The target is an archaeal phosphoribosylglycinamide formyltransferase 1.

Target sequence: MKKIGWFTTARGPGSLNLYNTMIERMDSGDINAELAFVFINRDIKDNVYRAEIVNSAEKRGIPVIILPSDNFEPALKKSNLSEWRNKYGEKLREKIDCYHMDFGVLAGYMLIFDDATCIKYPLINLHPALPDTYKGTWMEIVGQVIDNSDESYGSMVHICSPELDRGDTIAYDSFPVAPVAGDGSRDEKIQNVRAEESRREAPLLMETIKMLVNGEISLKDGHLYDPEGRRMETYPCLADRINSKIN

Starting minibinder: MKISEAKTEDEAEIVAHEVAEEFVKKHGEEEIEKFLAELIEKHPENEDVLLSIELSIVRKFSQ

Predicted structure:
């Protein structure tokens, strides 16, 4: 059975939804995996979403590892952020090294990893852009999709690398923009497209995790391989699988 | 919207977009550490918003 490291800032309802969706897919047997641990970079501090994740994990006997970033070496963080990131990564690795994970999932995790952590562990992340398209925030990306009248838009899941958002694409989602955007103002179109992308994020992440768990794709040394062990030259669109799950 | 006013995820992302957009118009990548250090000092209670800001700035330079 595959073991997954779950990394989250657990800031809000999006992070909670990703966690709950994963738990539901595990409980139903749709994803044949276990969470090796839940790592959280913030203290609970009255955050109801963080508390709910912690309570659920503890009730299930899933190890919870809390390493608050706002309390870690605050003088160093202020004076040398790059070195702070290295030191935080060292402590993170010390706390998780006793757990085996086949891969880690960044599920609403807001910190940037140091190079050593990205190299040591196979980590995956969701980014709200099609592969090889716009850069920036989701707001900037969706704005450009609308302004340029793009035919399609969606998110991707990629391998984490020392260069942020530049690891190999594992899988992506795609949906037609025009019918989702509608005929309203620019702001209404952006809102509609963002809403559709947002409701598709958890399904995309879950179908990508399922592919990794089932051995349809394997991740080794920052690269992707098919079931015959051949280096993959392309990445799948999961729109049909996602549409089956959300309709 | 000001950093201190952002209370929700959506508000934090709106603020982060605005701050990052303004930063990259005026500053280079080499100035990120100093800028974030100044924000941490000024807004010690807003780490979640500052994380969004850092991530947004880094993404804009990762073209």
């Amino acid at each position: 059975m595959k073991k997954i490291g779950w990394f989250t800032t657990a800031r809000g309802p999006g992070s909670l939804n990703l966690y709950n969706t994963m738990i539901e897919r595990m409980d139903s047997g749709d994803i044949n995996a276990e969470l090796a641990f839940v790592f959280i970079n913030r203290d609970i501090k009255d955050n109801v979403y963080r508390a709910e994740i912690v309570n659920s994990a503890e009730k299930r006997g899933i190890p919870v590892i809390i390493l608050p970033s706002d309390n870690f070496e605050p003088a160093l963080k202020k004076s040398n952020l790059s070195e702070w990131r290295n030191k935080y990564g060292e402590k993170l690795r010390e706390k998780i090294d006793c757990y085996h994970m086949d891969f880690g999932v960044l599920a609403g995790y807001m910190l940037i990893f140091d190079d050593a952590t990205c190299i040591k562990y196979p980590l995956i992340n969701l980014h709200p852009a099609l592969p090889d398209t716009y850069k920036g925030t989701w707001m900037e990306i969706v704005g450009q999709v609308i302004d340029n009248s793009d035919e399609s838009y969606g998110s991707m899941v990629h391998i984490c690398s020392p260069e942020l958002d530049r690891g190999d694409t594992i899988a992506y989602d795609s949906f037609p923009v025009a019918p989702v955007a509608g005929d309203g103002s620019r702001d209404e179109k952006i809102q509609n497209v963002r809403a559709e992308e947002s409701r598709r994020e958890a399904p995309l992440l879950m179908e990508t995790i399922k592919m990794l768990v089932n051995g349809e794709i394997s991740l080794k040394d920052g690269h992707l391989y098919d079931p015959e062990g051949r280096r993959m030259e392309t990445y799948p669109c999961l729109a049909d699988r996602i549409n089956s799950k959300i309709n | 919207m000001k950093i201190s006013e952002a209370k929700t995820e959506d508000e934090a992302e709106i603020v982060a977009h605005e701050v990052a957009e303004e930063f990259v118009k005026k500053h280079g990548e080499e100035e990120i550490e100093k800028f974030l250090a100044e924000l941490i000092e000024k807004h010690p209670e807003n780490e979640d918003v500052l994380l969004s800001i850092e991530l947004s700035i880094v993404r804009k330079f990762s073209q």

Every structure and every effect on binding described here comes from computation, with no experiment behind it.

## Step 1: E13D + E47Y

Binder E13, in helix 1, forms a salt bridge with target R11 and a hydrogen bond with W138. Binder E47, in helix 3, pairs with target R42 and K77 and hydrogen-bonds to S69, but sits near the acidic D70.

Predicted affinity rises sharply, and this becomes the parent sequence. D13 keeps both interactions and also rests against W138. Y47 lies against target R42 and D70 and hydrogen-bonds to S69 and K77. A snugger fit at 13 and less repulsion at 47 may both help.

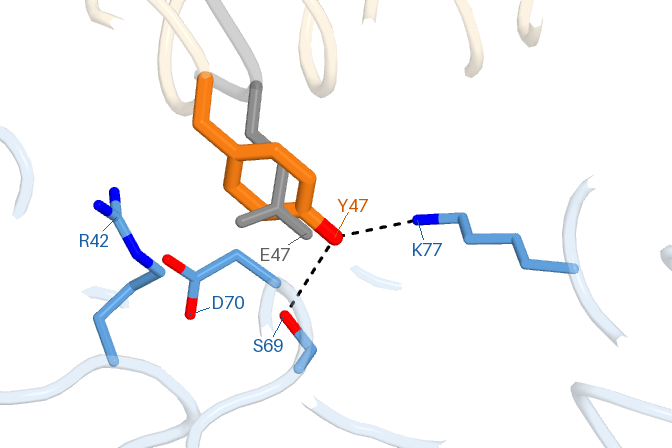
E47Y beside target R42, S69, D70 and K77, with the old side chain gray, the new one orange and target residues blue. In every panel, a dashed line is a polar contact in that particular model; some don't hold up in repeat predictions, and the text doesn't count them.

## Step 2: H17D + H43Y + S62Q

Binder H17 hydrogen-bonds to target T137 and touches M139 and E140. H43, in a binder loop, has no lasting contact, while S62 bonds through its backbone to target R166.

The design ranks higher, and all three mutations carry forward. Q62 reaches the backbone of target L164 and leans on R166, a plausible source of the gain. D17 keeps the T137 bond despite the like charge of E140, and Y43 stays off the target.

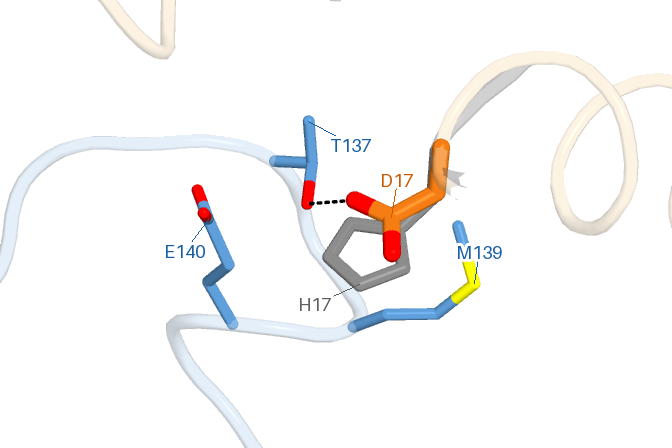
H17D with target T137, M139 and E140.

## Step 3: L51Q + E54Q

In helix 3, binder L51 nestles against target M110 and L111, and E54 forms a salt bridge with target R85.

Predicted affinity falls, so the parent stays. Both glutamines hydrogen-bond to R85, but the binder shifts and its E9 loses the bridge to target R11. Hydrogen bonds seem a poor trade for a hydrophobic contact and a charge pair.

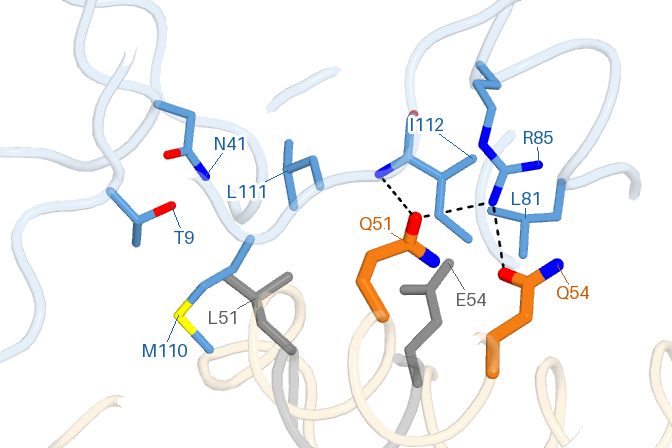
L51Q + E54Q near target R85, M110, L111 and I112.

## Step 4: E9Y + D17W

Binder E9 pairs with target R11 and hydrogen-bonds to the backbone of G12 and G14. Binder D17 touches target T137 and M139.

This pair ranks far lower, and the binder cannot be placed reliably. Losing the carboxylate at 9 could be responsible, as could crowding from either aromatic ring.

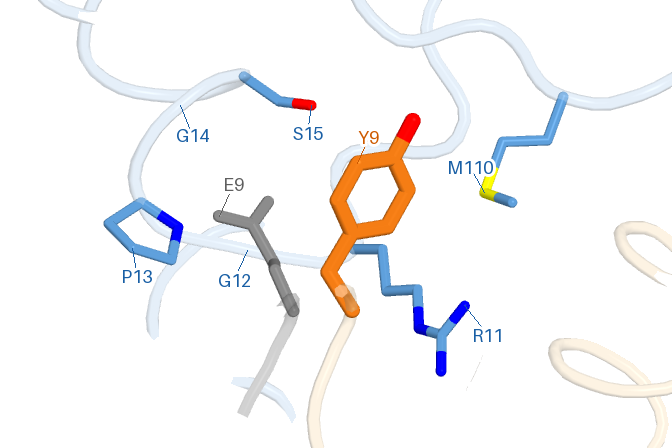
E9Y beside target R11, G12, P13 and G14.

## Step 5: I40F + L51Y

Binder I40, in helix 2, rests on target K77, and L51 on target M110 and L111.

The result is a drop in predicted affinity. F40 still meets K77. Y51 keeps the leucine's partners and adds target R42 and S69, while binder Y47 loses its R42 contact. The two tyrosines may compete for space.

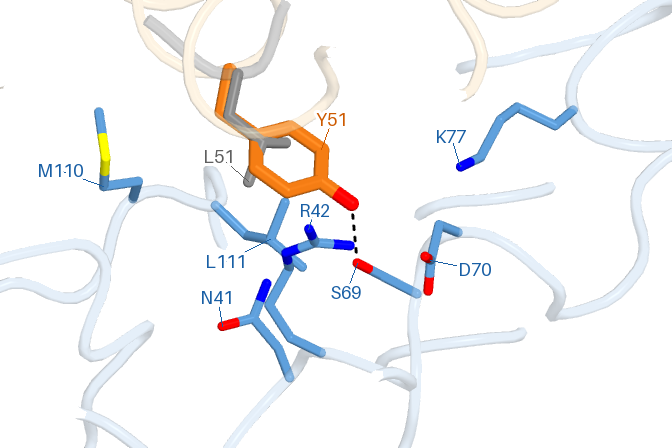
L51Y among target R42, S69, M110 and L111.

## Step 6: E41D + E54S

Binder E41 has no persistent partner in the parent, whereas E54 pairs with target R85.

Predicted affinity falls steeply. D41 gains a salt bridge to target K78, but S54 loses touch with the target. Together with step 3, this suggests that R85 needs a long, acidic partner.

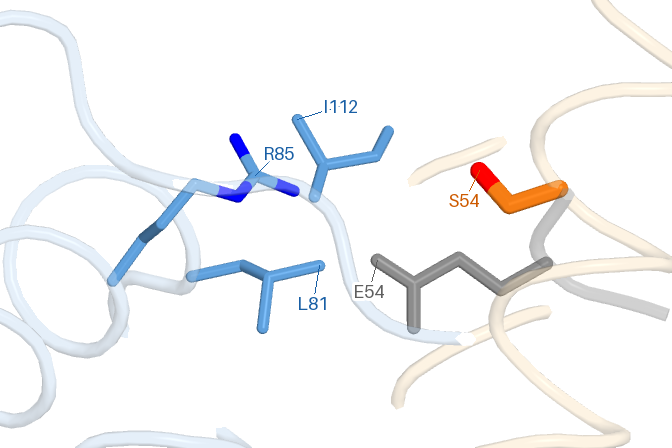
E54S near target L81, R85 and I112.

## Step 7: D13S + D48E

Binder D13 engages target R11, W138 and M139. Binder D48 touches R11 and forms salt bridges with target R42 and R50.

The variant ranks much lower, with no dependable binding geometry. Serine removes a charge, and glutamate may be too long for the arginine cluster, but their effects cannot be separated.

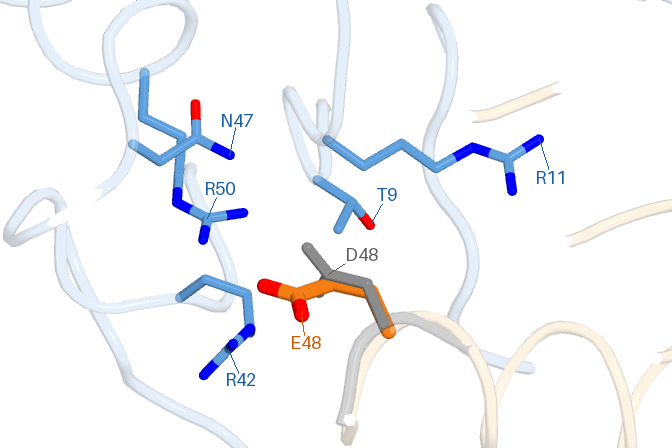
D48E, overlaid on the parent's pose, with target R11, R42 and R50.

## Step 8: E33Q + Y47Q + L55I

Binder E33 touches target N80 and L81, Y47 hydrogen-bonds to target S69 and K77, and L55 sits against target M110 and I112.

Down goes the predicted affinity. Q33 gains backbone hydrogen bonds along target K78 to L81, and I55 keeps its neighbors, but Q47 retains only target D70. Losing the tyrosine's contacts probably outweighs the additions.

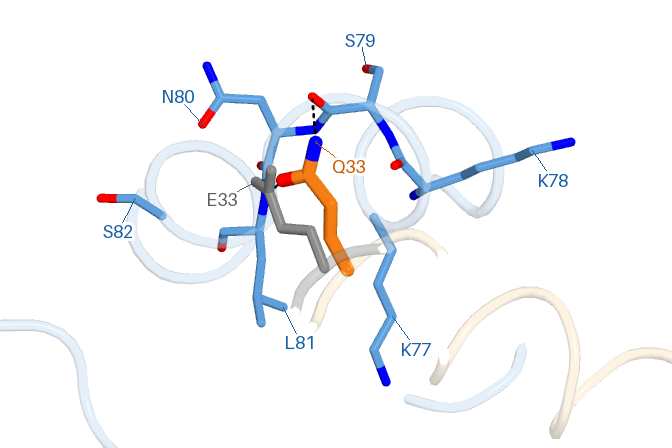
E33Q along target K78, S79, N80 and L81.

## Step 9: E21R + L55P

Binder E21 lies near the like-charged target E140. L55 meets target M110 and I112 from within helix 3.

Predicted affinity plunges, and the modelled complex is uncertain. Arginine could in principle complement E140, but proline lacks the backbone NH that a helix needs, making it the likelier cause.

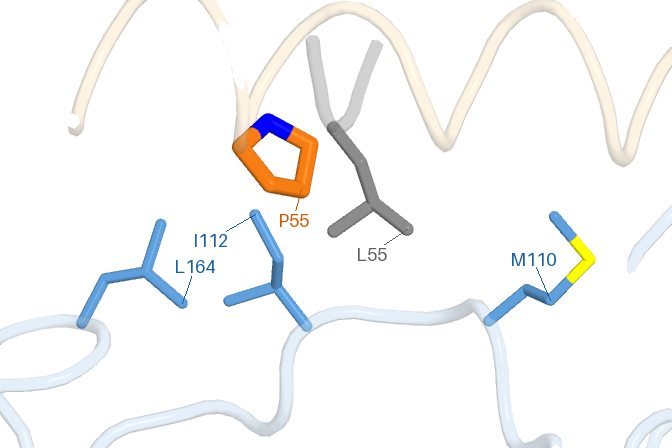
L55P with target M110, I112 and L164.

## Step 10: D13N + L36A

Binder D13 pairs with target R11 and hydrogen-bonds to W138, while L36 only grazes target L81.

This design ranks lower. A36 still brushes L81, but N13 keeps just a hydrogen bond to R11, and binder D17 loses its bond to target T137. Since asparagine nearly matches aspartate in shape, the charge appears to matter.

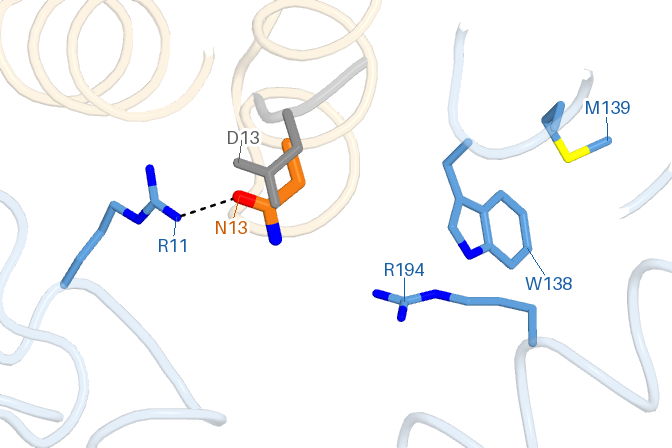
D13N with target R11, W138 and M139.

## Step 11: I32M + I53V

Neither binder I32, in helix 2, nor I53, in helix 3, makes a sustained contact with the target.

Predicted affinity rises, giving a new parent sequence. M32 lightly touches target L81 and R85, and V53 remains out of contact. So small a change at the interface does not explain the gain.

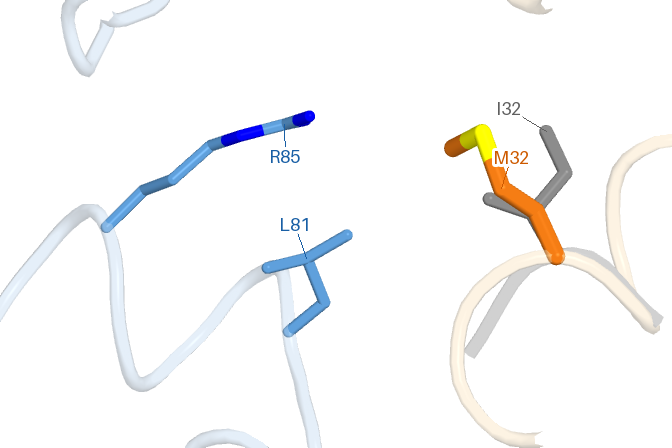
I32M near target L81 and R85.

## Step 12: D10V + D13V + E33T

Binder D10 pairs with target R194 and D13 with target R11, and both lean on W138. Binder E33 touches target N80 and L81.

The ranking drops a long way, and no trustworthy pose emerges. The valines remove two salt bridges, and all three new residues are beta-branched, which may weaken the helices.

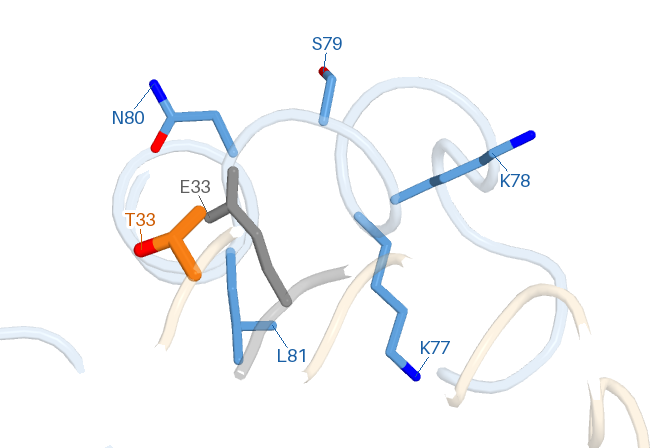
E33T beside target K78, N80 and L81.

## Step 13: D13L + E33N + Q62D

Binder D13 contacts target R11, W138 and M139, E33 bonds to the backbone of target L81, and Q62 to that of target L164.

There is a large fall in predicted affinity, with the binder's position unresolved. Leucine cannot pair with R11, and aspartate at 62 cannot donate glutamine's side-chain hydrogen bond. Either loss could contribute.

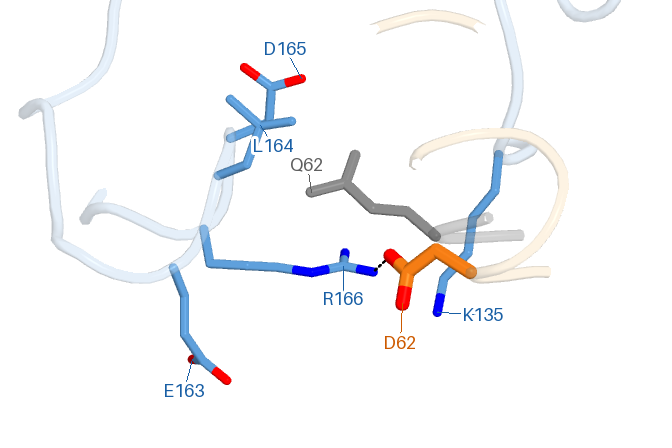
Q62D near target L164, D165 and R166.

## Step 14: E21I + R59K

Binder E21 is close to target E140, while R59 touches target G136 and pairs with D165.

Predicted affinity holds about level, and the parent is kept. K59 preserves the salt bridge, and I21 makes no lasting contact. Positive charge may be enough at 59, while removing the like charge at 21 brings no evident benefit.

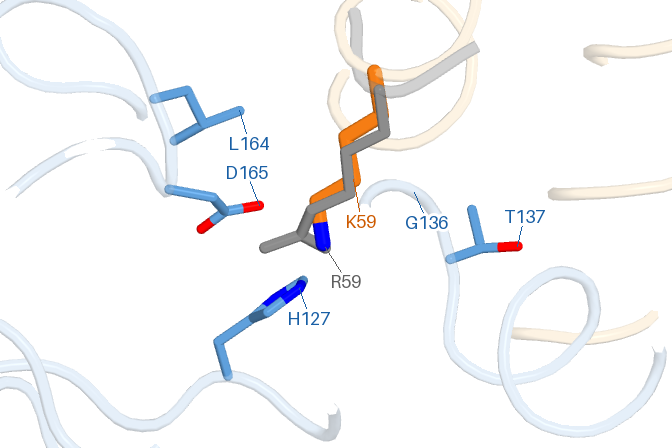
R59K with target G136, T137, L164 and D165.

## Step 15: E9R + D17Q

Binder E9 pairs with target R11 and bonds to the G14 backbone. Binder D17 hydrogen-bonds to target T137.

The variant ranks far lower and has no convincing placement. Arginine at 9 would put a positive charge beside R11, a likely problem, though Q17 may share the blame.

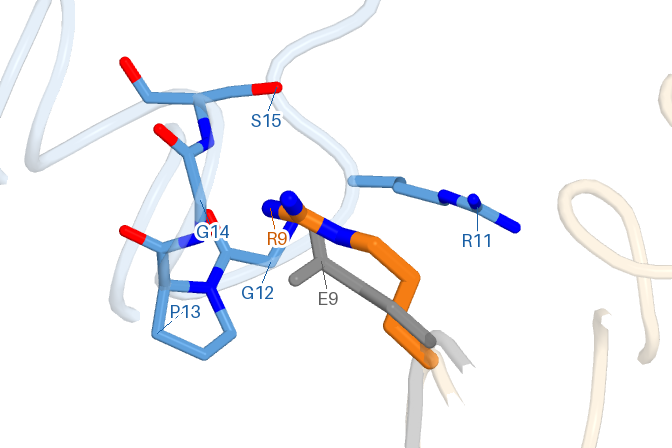
E9R, overlaid on the parent's pose, with target R11, G12, P13 and G14.

## What this target wants

The best design comes from step 11. It carries E13D + H17D + I32M + H43Y + E47Y + I53V + S62Q and ranks far above the start.

Final sequence: MKISEAKTEDEADIVADEVAEEFVKKHGEEEMEKFLAELIEKYPENYDVLLSVELSIVRKFQQ

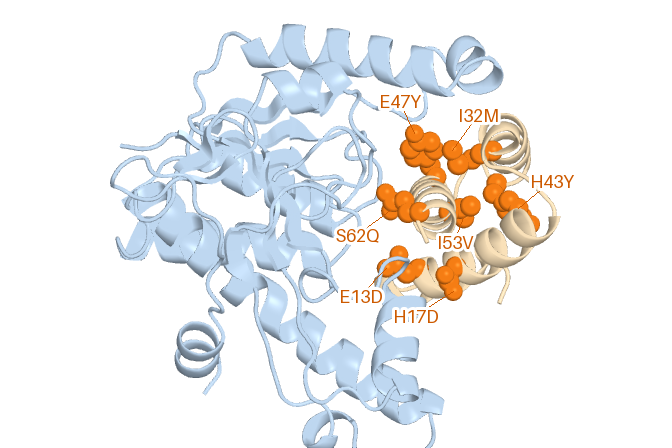
The final complex, with the target pale blue, the binder pale orange and side chains that differ from the start as orange spheres.

Mutations were always tested in groups, so single-position preferences are inferences. The predictions favor acidic binder residues facing the target's arginines: E9 and D13 at R11, D10 at R194, D48 at R42 and R50, and E54 at R85.

In helix 3, they also favor tyrosine at 47, beside target S69, D70 and K77, and aliphatic side chains at 51, 55 and 58 against target M110, L111, I112 and L164. Position 59 suits a positive charge for target D165, and 62 a glutamine that can reach the L164 backbone.

The same predictions argue against neutralizing or reversing the acids at 9, 13 and 54, putting polar or bulky groups at 51, and placing proline within helix 3.